# A nanobody against a Microcystis sigma-70 region 2 protein

The starting design was a nanobody (VHH) that lay across a helical surface of an RNA polymerase sigma-70 region 2 domain-containing protein from Microcystis. All structures and binding outcomes described here were computed, not measured.

Target sequence, possibly one domain of the protein: MLLSLNKTQNNSRQKHQSVTAEANLLKQLSLGEQKAFWSLWLSHQEYLYCRCINWMGGNRKDAEEALSRATIKAWEKLPIHAEKITNPQAWLTRMTHNVCVDIHREN

Starting nanobody, numbered sequentially like the target: QVQLQESGGGLEQPGGSLRLSCATSGVTGRIVNIGWYRQAPGKQRELVATFLGESRILYADFVEGRFTISRDNAKNTVYLQMNGLRPEDTAVYYCHAFIDDSRTDKLRQYWGQGTQVTVSS

Co-folded model of the target and the binder:
Amino acid sequence: MLLSLNKTQNNSRQKHQSVTAEANLLKQLSLGEQKAFWSLWLSHQEYLYCRCINWMGGNRKDAEEALSRATIKAWEKLPIHAEKITNPQAWLTRMTHNVCVDIHREN
Amino acid sequence: QVQLQESGGGLEQPGGSLRLSCATSGVTGRIVNIGWYRQAPGKQRELVATFLGESRILYADFVEGRFTISRDNAKNTVYLQMNGLRPEDTAVYYCHAFIDDSRTDKLRQYWGQGTQVTVSS
Repeated sequence: MLLSLNKTQNNSRQKHQSVTAEANLLKQLSLGEQKAFWSLWLSHQEYLYCRCINWMGGNRKDAEEALSRATIKAWEKLPIHAEKITNPQAWLTRMTHNVCVDIHREN
Repeated sequence: QVQLQESGGGLEQPGGSLRLSCATSGVTGRIVNIGWYRQAPGKQRELVATFLGESRILYADFVEGRFTISRDNAKNTVYLQMNGLRPEDTAVYYCHAFIDDSRTDKLRQYWGQGTQVTVSS
């Protein structure tokens, strides 16, 4: 029985209500425990991809590229900034939007 | 129905090698990301390696050049070649995909059942 899959699909409200859990993940990141990144990133990935689709005018190939770049940027930058982040979704959204702007400039 | 099926796990000695396979089926949209995570008993699930989009790859720092992710799109299969195995690599290894499913217009994550890798001392 795959309990983790059911939790992922059915617990989106609980993930938004887990502010203490995200604060703990950010603390781990600030201390160099970079494996905490994936717990945080996977909970925001769907939202960020939807934002990328919108910002790229429905172009899913550009949205995929934006999400790919944003993943690497967040992997590199989150540990550096984690101690000061109070709203991780807003921080990730702003960073991802800047990636979309960069892609627009290249087109 | 999307399915991810892992295979290739087993028991190996330190310094040995294993090749894991993840066969995908039922995909009707775009695979946005696909790769490998692992979980040892009592630990958080953590990234091992993943494709980000079509060609970009990210490896966890602990991989240290020992593992290589690859894919064969004709076979709908993603591989993890694991060399230089250490006892701390002992874990269940999971295939994970983030898929933009064009049939349902839903963005979903999928996990395989896992394959056990055990590296003895």

In CDR3, Phe98, Asp100 and Leu107 gathered around target Tyr49, joined by Val32 from CDR1. CDR2 followed the helix carrying target Ser68, while framework residues covered target Trp38 and Leu42. Each mutant was built on and compared with the reference, the best design up to that point.

## CDR2 and CDR3 against the target helices

Leu52Phe + Glu54Pro lowered predicted affinity sharply. Leu52 had nestled against target Ser68, Thr71 and Ile72, and the Glu54 backbone had hydrogen-bonded to target Glu64. The mutant could not be placed reliably, perhaps because of the larger ring, proline's constraint on the backbone, or both.

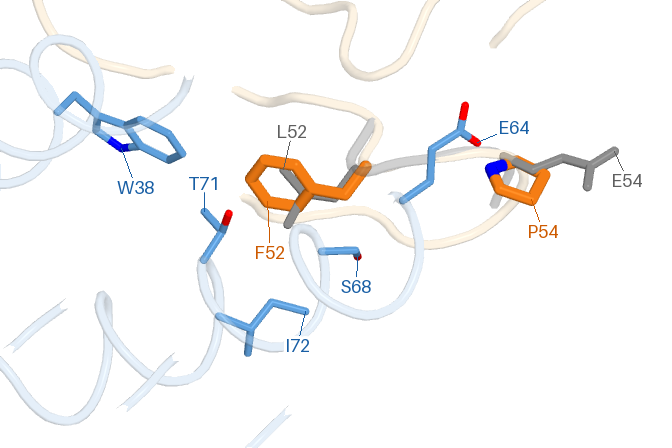
Leu52Phe + Glu54Pro near target Glu64, Ser68, Thr71 and Ile72, with old side chains gray, new ones orange and target residues blue. In every panel, a dashed line is a polar contact in that particular model; a bond that most other predictions lack is treated as absent in the text.

With Phe98His + Arg108Asn, predicted affinity fell steeply. Phe98 had contacted target Gln45, Glu46, Tyr49 and Leu67, whereas Arg108 only grazed target Glu46. No dependable binding mode emerged. The more polar ring at 98 seemed the likelier cause, though the mutations were not separated.

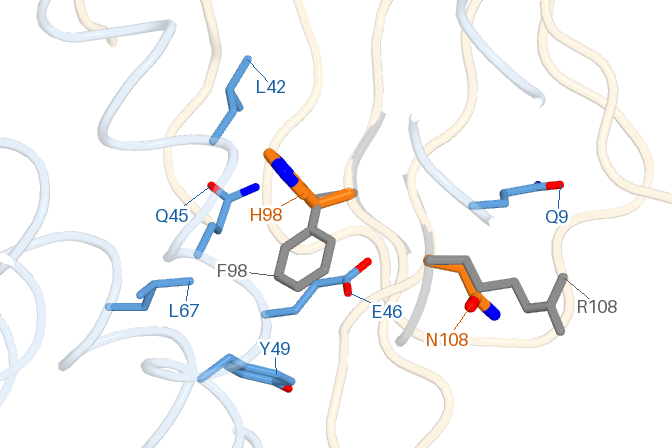
Phe98His + Arg108Asn overlaid on the reference pose, near target Gln45, Glu46, Tyr49 and Leu67.

Gln109Glu caused a large fall in predicted affinity. The glutamine had hydrogen-bonded to the backbone of target Leu42, and the mutant had no convincing placement. Glutamate has a similar shape but lacks the amide's hydrogen-bond donor, and its charge may have repelled target Glu46.

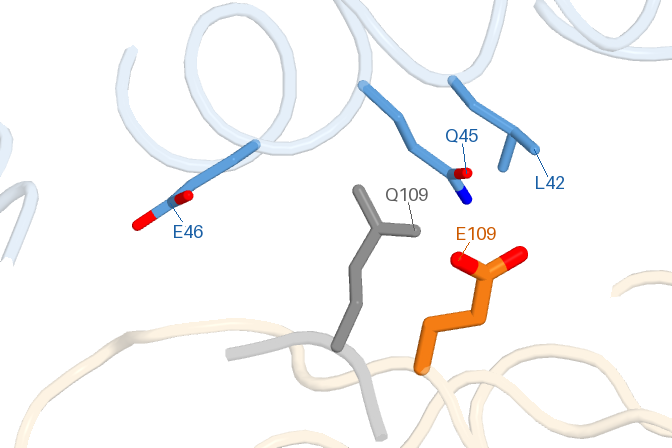
Gln109Glu beside target Leu42, Gln45 and Glu46.

Predicted affinity fell with Leu52Phe + Asp100Glu. Phe52 still touched target Ser68 and Thr71 but lost Ile72 and the backbone hydrogen bond to Ser68. Glu100 kept the salt bridge to target Arg60 but let go of Tyr49. Elsewhere, binder Asp105 settled against Arg60, while Phe98 parted from target Glu46 and Tyr49, and Glu54 lost its bond to target Glu64. Preserving the charge was apparently insufficient in this pair.

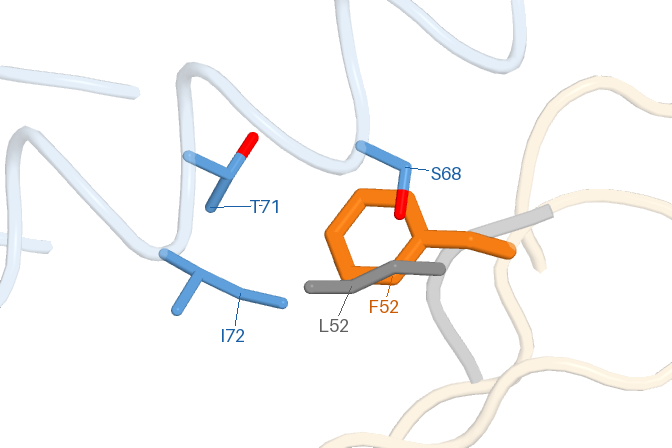
Leu52Phe beside target Ser68, Thr71 and Ile72.

Arg56Tyr + Asp100Ala sent predicted affinity far below the reference. Arg56 had formed a salt bridge with target Glu65 and a hydrogen bond with Ser68, despite the like charge of target Arg69 nearby. Removing its charge along with that of Asp100 plausibly explained why no clear pose remained.

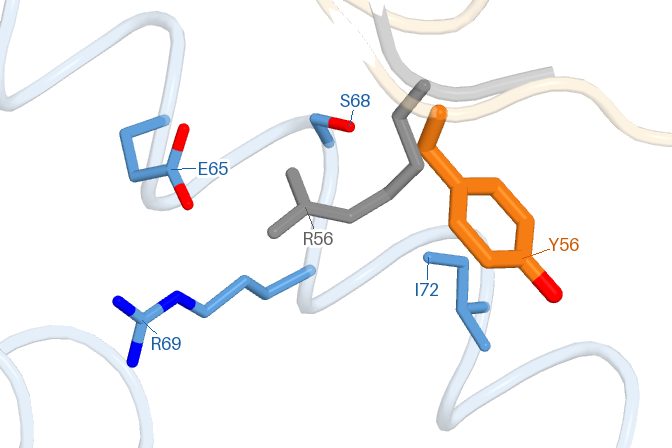
Arg56Tyr among target Glu65, Ser68, Arg69 and Ile72.

## Loop positions bordering the interface

Ile57Thr + Asp101Asn raised predicted affinity. Neither position touched the target consistently before or after, so the contacts did not explain the gain, and neither mutation could be credited alone. Both were carried forward in the new reference.

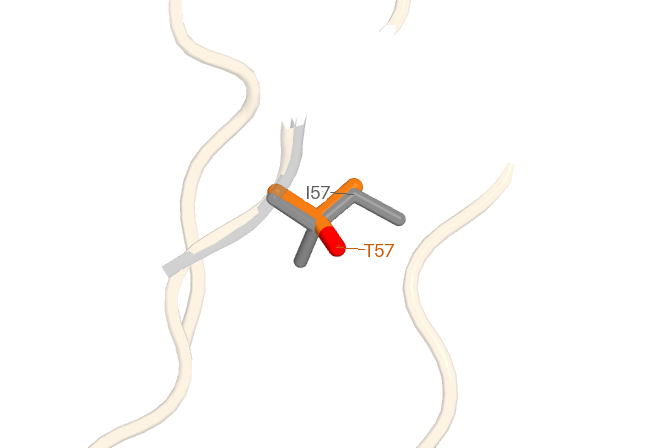
Ile57Thr, with no target residue close enough to draw.

## Hydrogen bonds around target Gln45 and Tyr49

On this reference, Asn33Val cut predicted affinity severely. Asn33 had hydrogen-bonded to target Gln45, which valine's nonpolar side chain cannot do. The mutant's position was uncertain, suggesting that the amide helped locate CDR1.

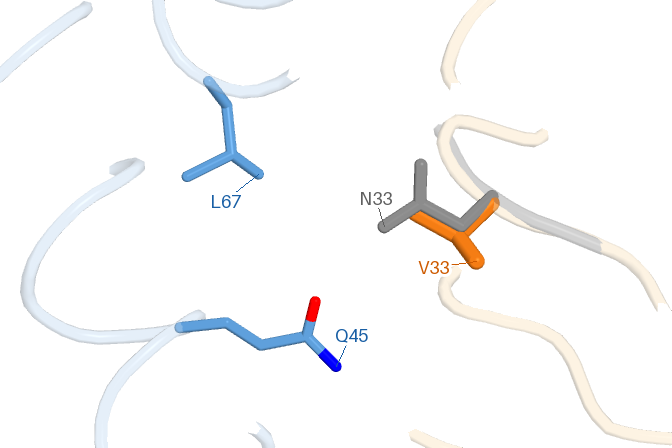
Asn33Val overlaid on the reference pose, near target Gln45 and Leu67.

Leu52His + Gln109Met brought a steep drop in predicted affinity. In the current reference, Gln109 hydrogen-bonded to target Gln45 and Glu46 as well as the Leu42 backbone. Methionine could not reproduce that network, and histidine put a polar ring at leucine's packing site. Either might account for the lack of a reliable complex.

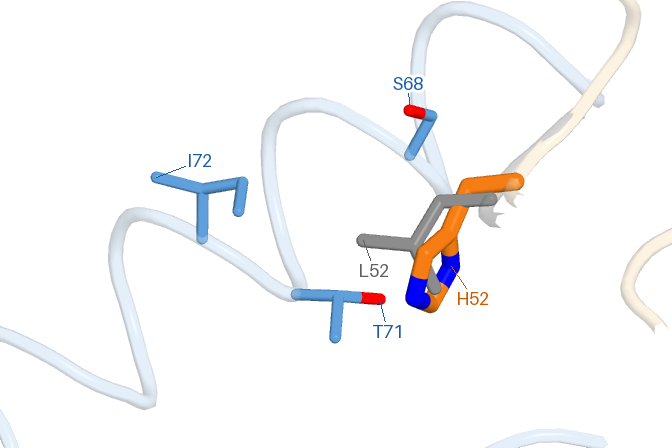
Leu52His overlaid on the reference pose, near target Ser68, Thr71 and Ile72.

For Arg108Gln + Gln109Phe, predicted affinity was much lower. Arg108 had made only glancing contact, so the loss of the Gln109 amide was the stronger suspect, although no trustworthy pose was available to check this.

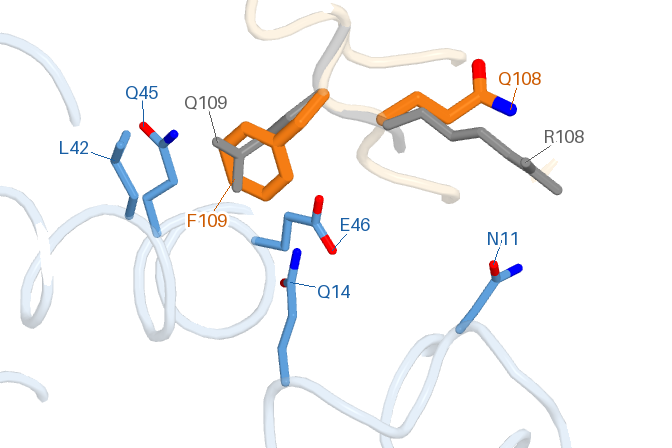
Arg108Gln + Gln109Phe overlaid on the reference pose, near target Leu42, Gln45 and Glu46.

Asp100Tyr made predicted affinity plunge. Aspartate had linked target Tyr49 and Arg60 through a hydrogen bond and a salt bridge. A bulky, neutral ring probably could not serve both partners, and the mutant found no well-defined position.

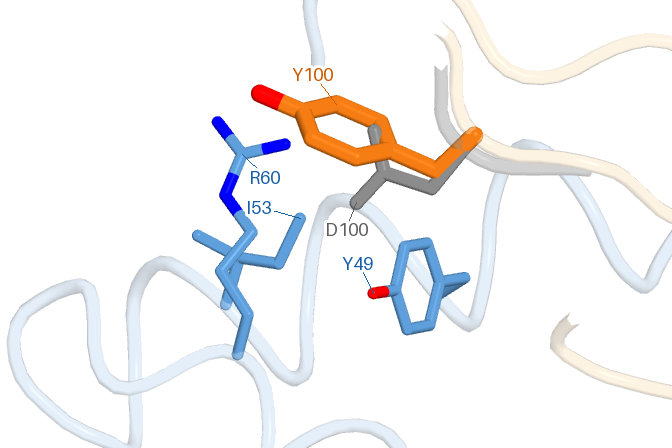
Asp100Tyr overlaid on the reference pose, near target Tyr49, Ile53 and Arg60.

## The surface from target Trp38 to Tyr49

Predicted affinity dropped heavily with Leu58Tyr. Leucine had rested against target Trp38, Ile72 and Trp75. Tyrosine kept both tryptophans and added a hydrogen bond to Trp75, but lost Ile72. Aliphatic fit appeared to matter more here than the extra polar contact.

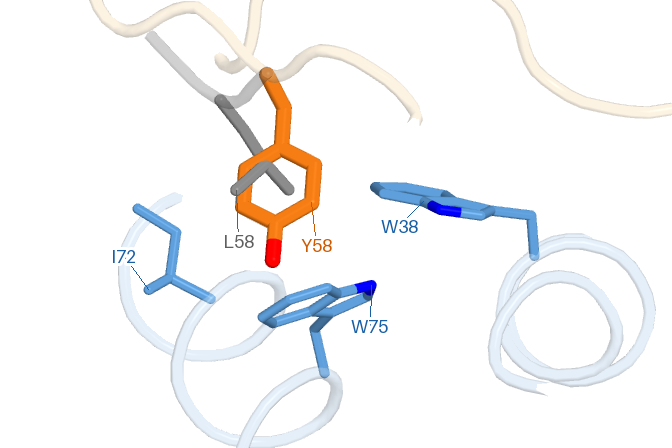
Leu58Tyr beside target Trp38, Ile72 and Trp75.

Leu52Tyr + Asp100Pro greatly reduced predicted affinity. Tyrosine may have crowded the helix around target Ser68, while proline removed the carboxylate that had engaged target Tyr49 and Arg60. The modelled complex was too uncertain to reveal new contacts.

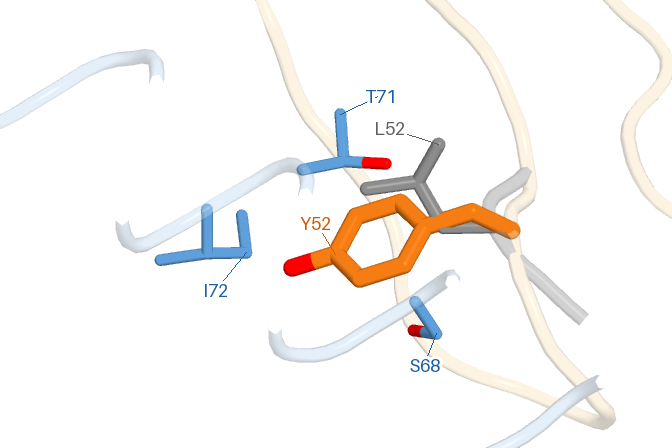
Leu52Tyr overlaid on the reference pose, near target Ser68, Thr71 and Ile72.

After Asn33Tyr + Arg108Tyr, predicted affinity fell a long way. Large rings replaced the short amide bonded to target Gln45 and the arginine skimming target Glu46, leaving no credible pose. Given the Asn33Val result, the change at 33 could have been sufficient.

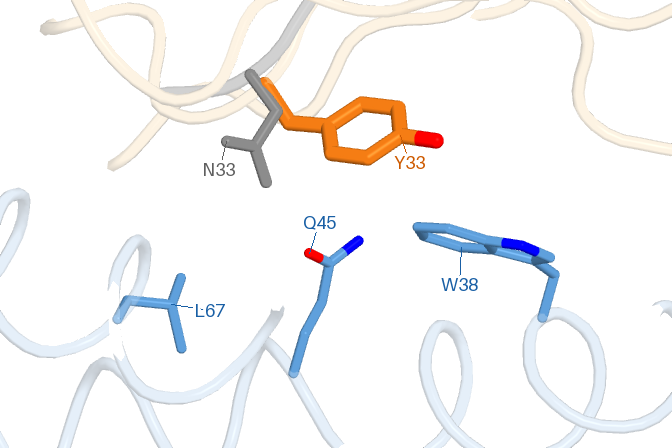
Asn33Tyr overlaid on the reference pose, near target Trp38, Gln45 and Leu67.

Val32Phe produced a sharp fall in predicted affinity. Valine had leaned on target Tyr49, but phenylalanine reached target Glu64, Leu67 and Ser68 instead. Binder Asn33 lost its bond to target Gln45, and Phe98 traded target Glu46 and Tyr49 for Leu42. The ring seemed to gain contacts at its neighbours' expense.

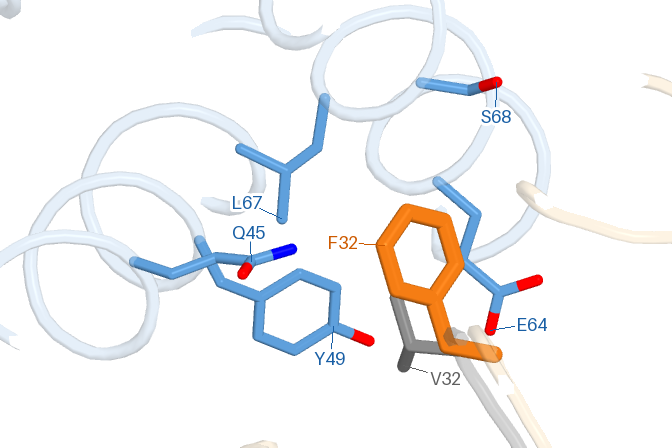
Val32Phe among target Gln45, Tyr49, Glu64, Leu67 and Ser68.

Leu52Val + Phe98Leu left predicted affinity far lower. Val52 retained the backbone hydrogen bond to target Ser68, but its packing shrank to Thr71. Leu98 reached only target Gln45. The smaller side chains probably left the interface underfilled.

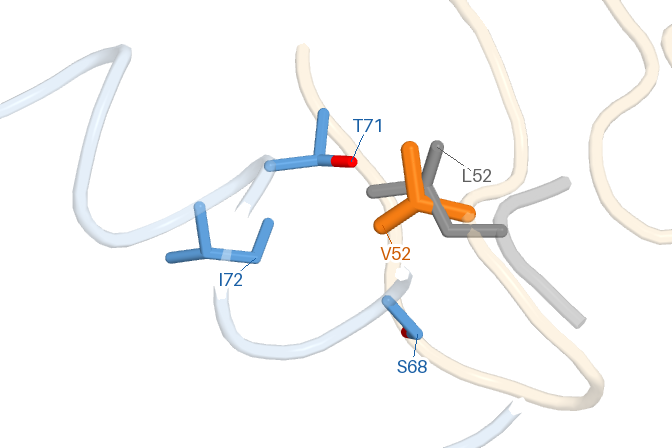
Leu52Val beside target Ser68, Thr71 and Ile72.

## Loop edges near target Cys50 and Glu64

With Leu107Pro, predicted affinity rose. In the reference, leucine touched only target Tyr49, whereas proline met both Tyr49 and Cys50. The salt bridge from binder Asp105 to target Arg60 disappeared, but closer packing or a stiffer CDR3 may have outweighed that loss. This mutant became the reference.

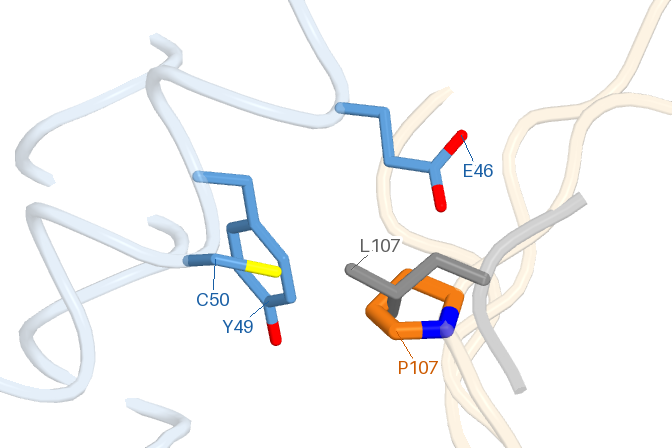
Leu107Pro beside target Glu46, Tyr49 and Cys50.

Ile31Arg + Lys106Tyr drove predicted affinity down steeply. Ile31 had merely brushed target Glu64, and Lys106 had no lasting contact. The mutant could not be positioned with confidence, and the old contacts did not explain why.

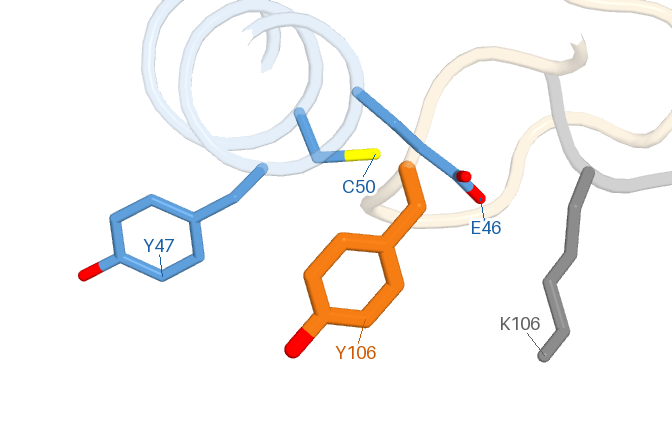
Lys106Tyr overlaid on the reference pose, near target Glu46, Tyr47 and Cys50.

## The whole interface

The best design carried Ile57Thr + Asp101Asn + Leu107Pro. Its predicted affinity stood far above that of the start, and its interface was modelled with confidence.

Final nanobody: QVQLQESGGGLEQPGGSLRLSCATSGVTGRIVNIGWYRQAPGKQRELVATFLGESRTLYADFVEGRFTISRDNAKNTVYLQMNGLRPEDTAVYYCHAFIDNSRTDKPRQYWGQGTQVTVSS

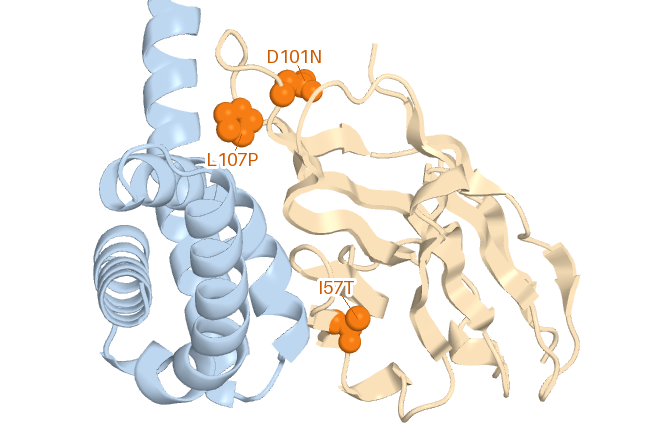
The final complex, with the target pale blue, the binder pale orange and side chains that differ from the start as orange spheres.

The predictions favored a binder that surrounded target Tyr49 with a small valine at 32, a phenyl ring at 98, a compact proline at 107 and a short carboxylate at 100 that also reached target Arg60. They favored amides at 33 and 109 for bonding to target Gln45 and the Leu42 backbone. Leucines at 52 and 58 suited the patch around target Ile72, with Arg56 pairing with target Glu65, although positions 52, 56 and 98 were only mutated alongside others. The best design also retained the untested salt bridge from Arg30 to target Glu64 and the framework cover of Tyr37, Leu47 and Trp111 over target Trp38 and Leu42.

The predictions disfavored aromatic bulk at binder positions 32, 58 and 100, and probably 52, as well as losing either amide or shrinking 52 and 98 together. The changes they rewarded lay at the margins and left these central contacts intact, though not every marginal change was tolerated.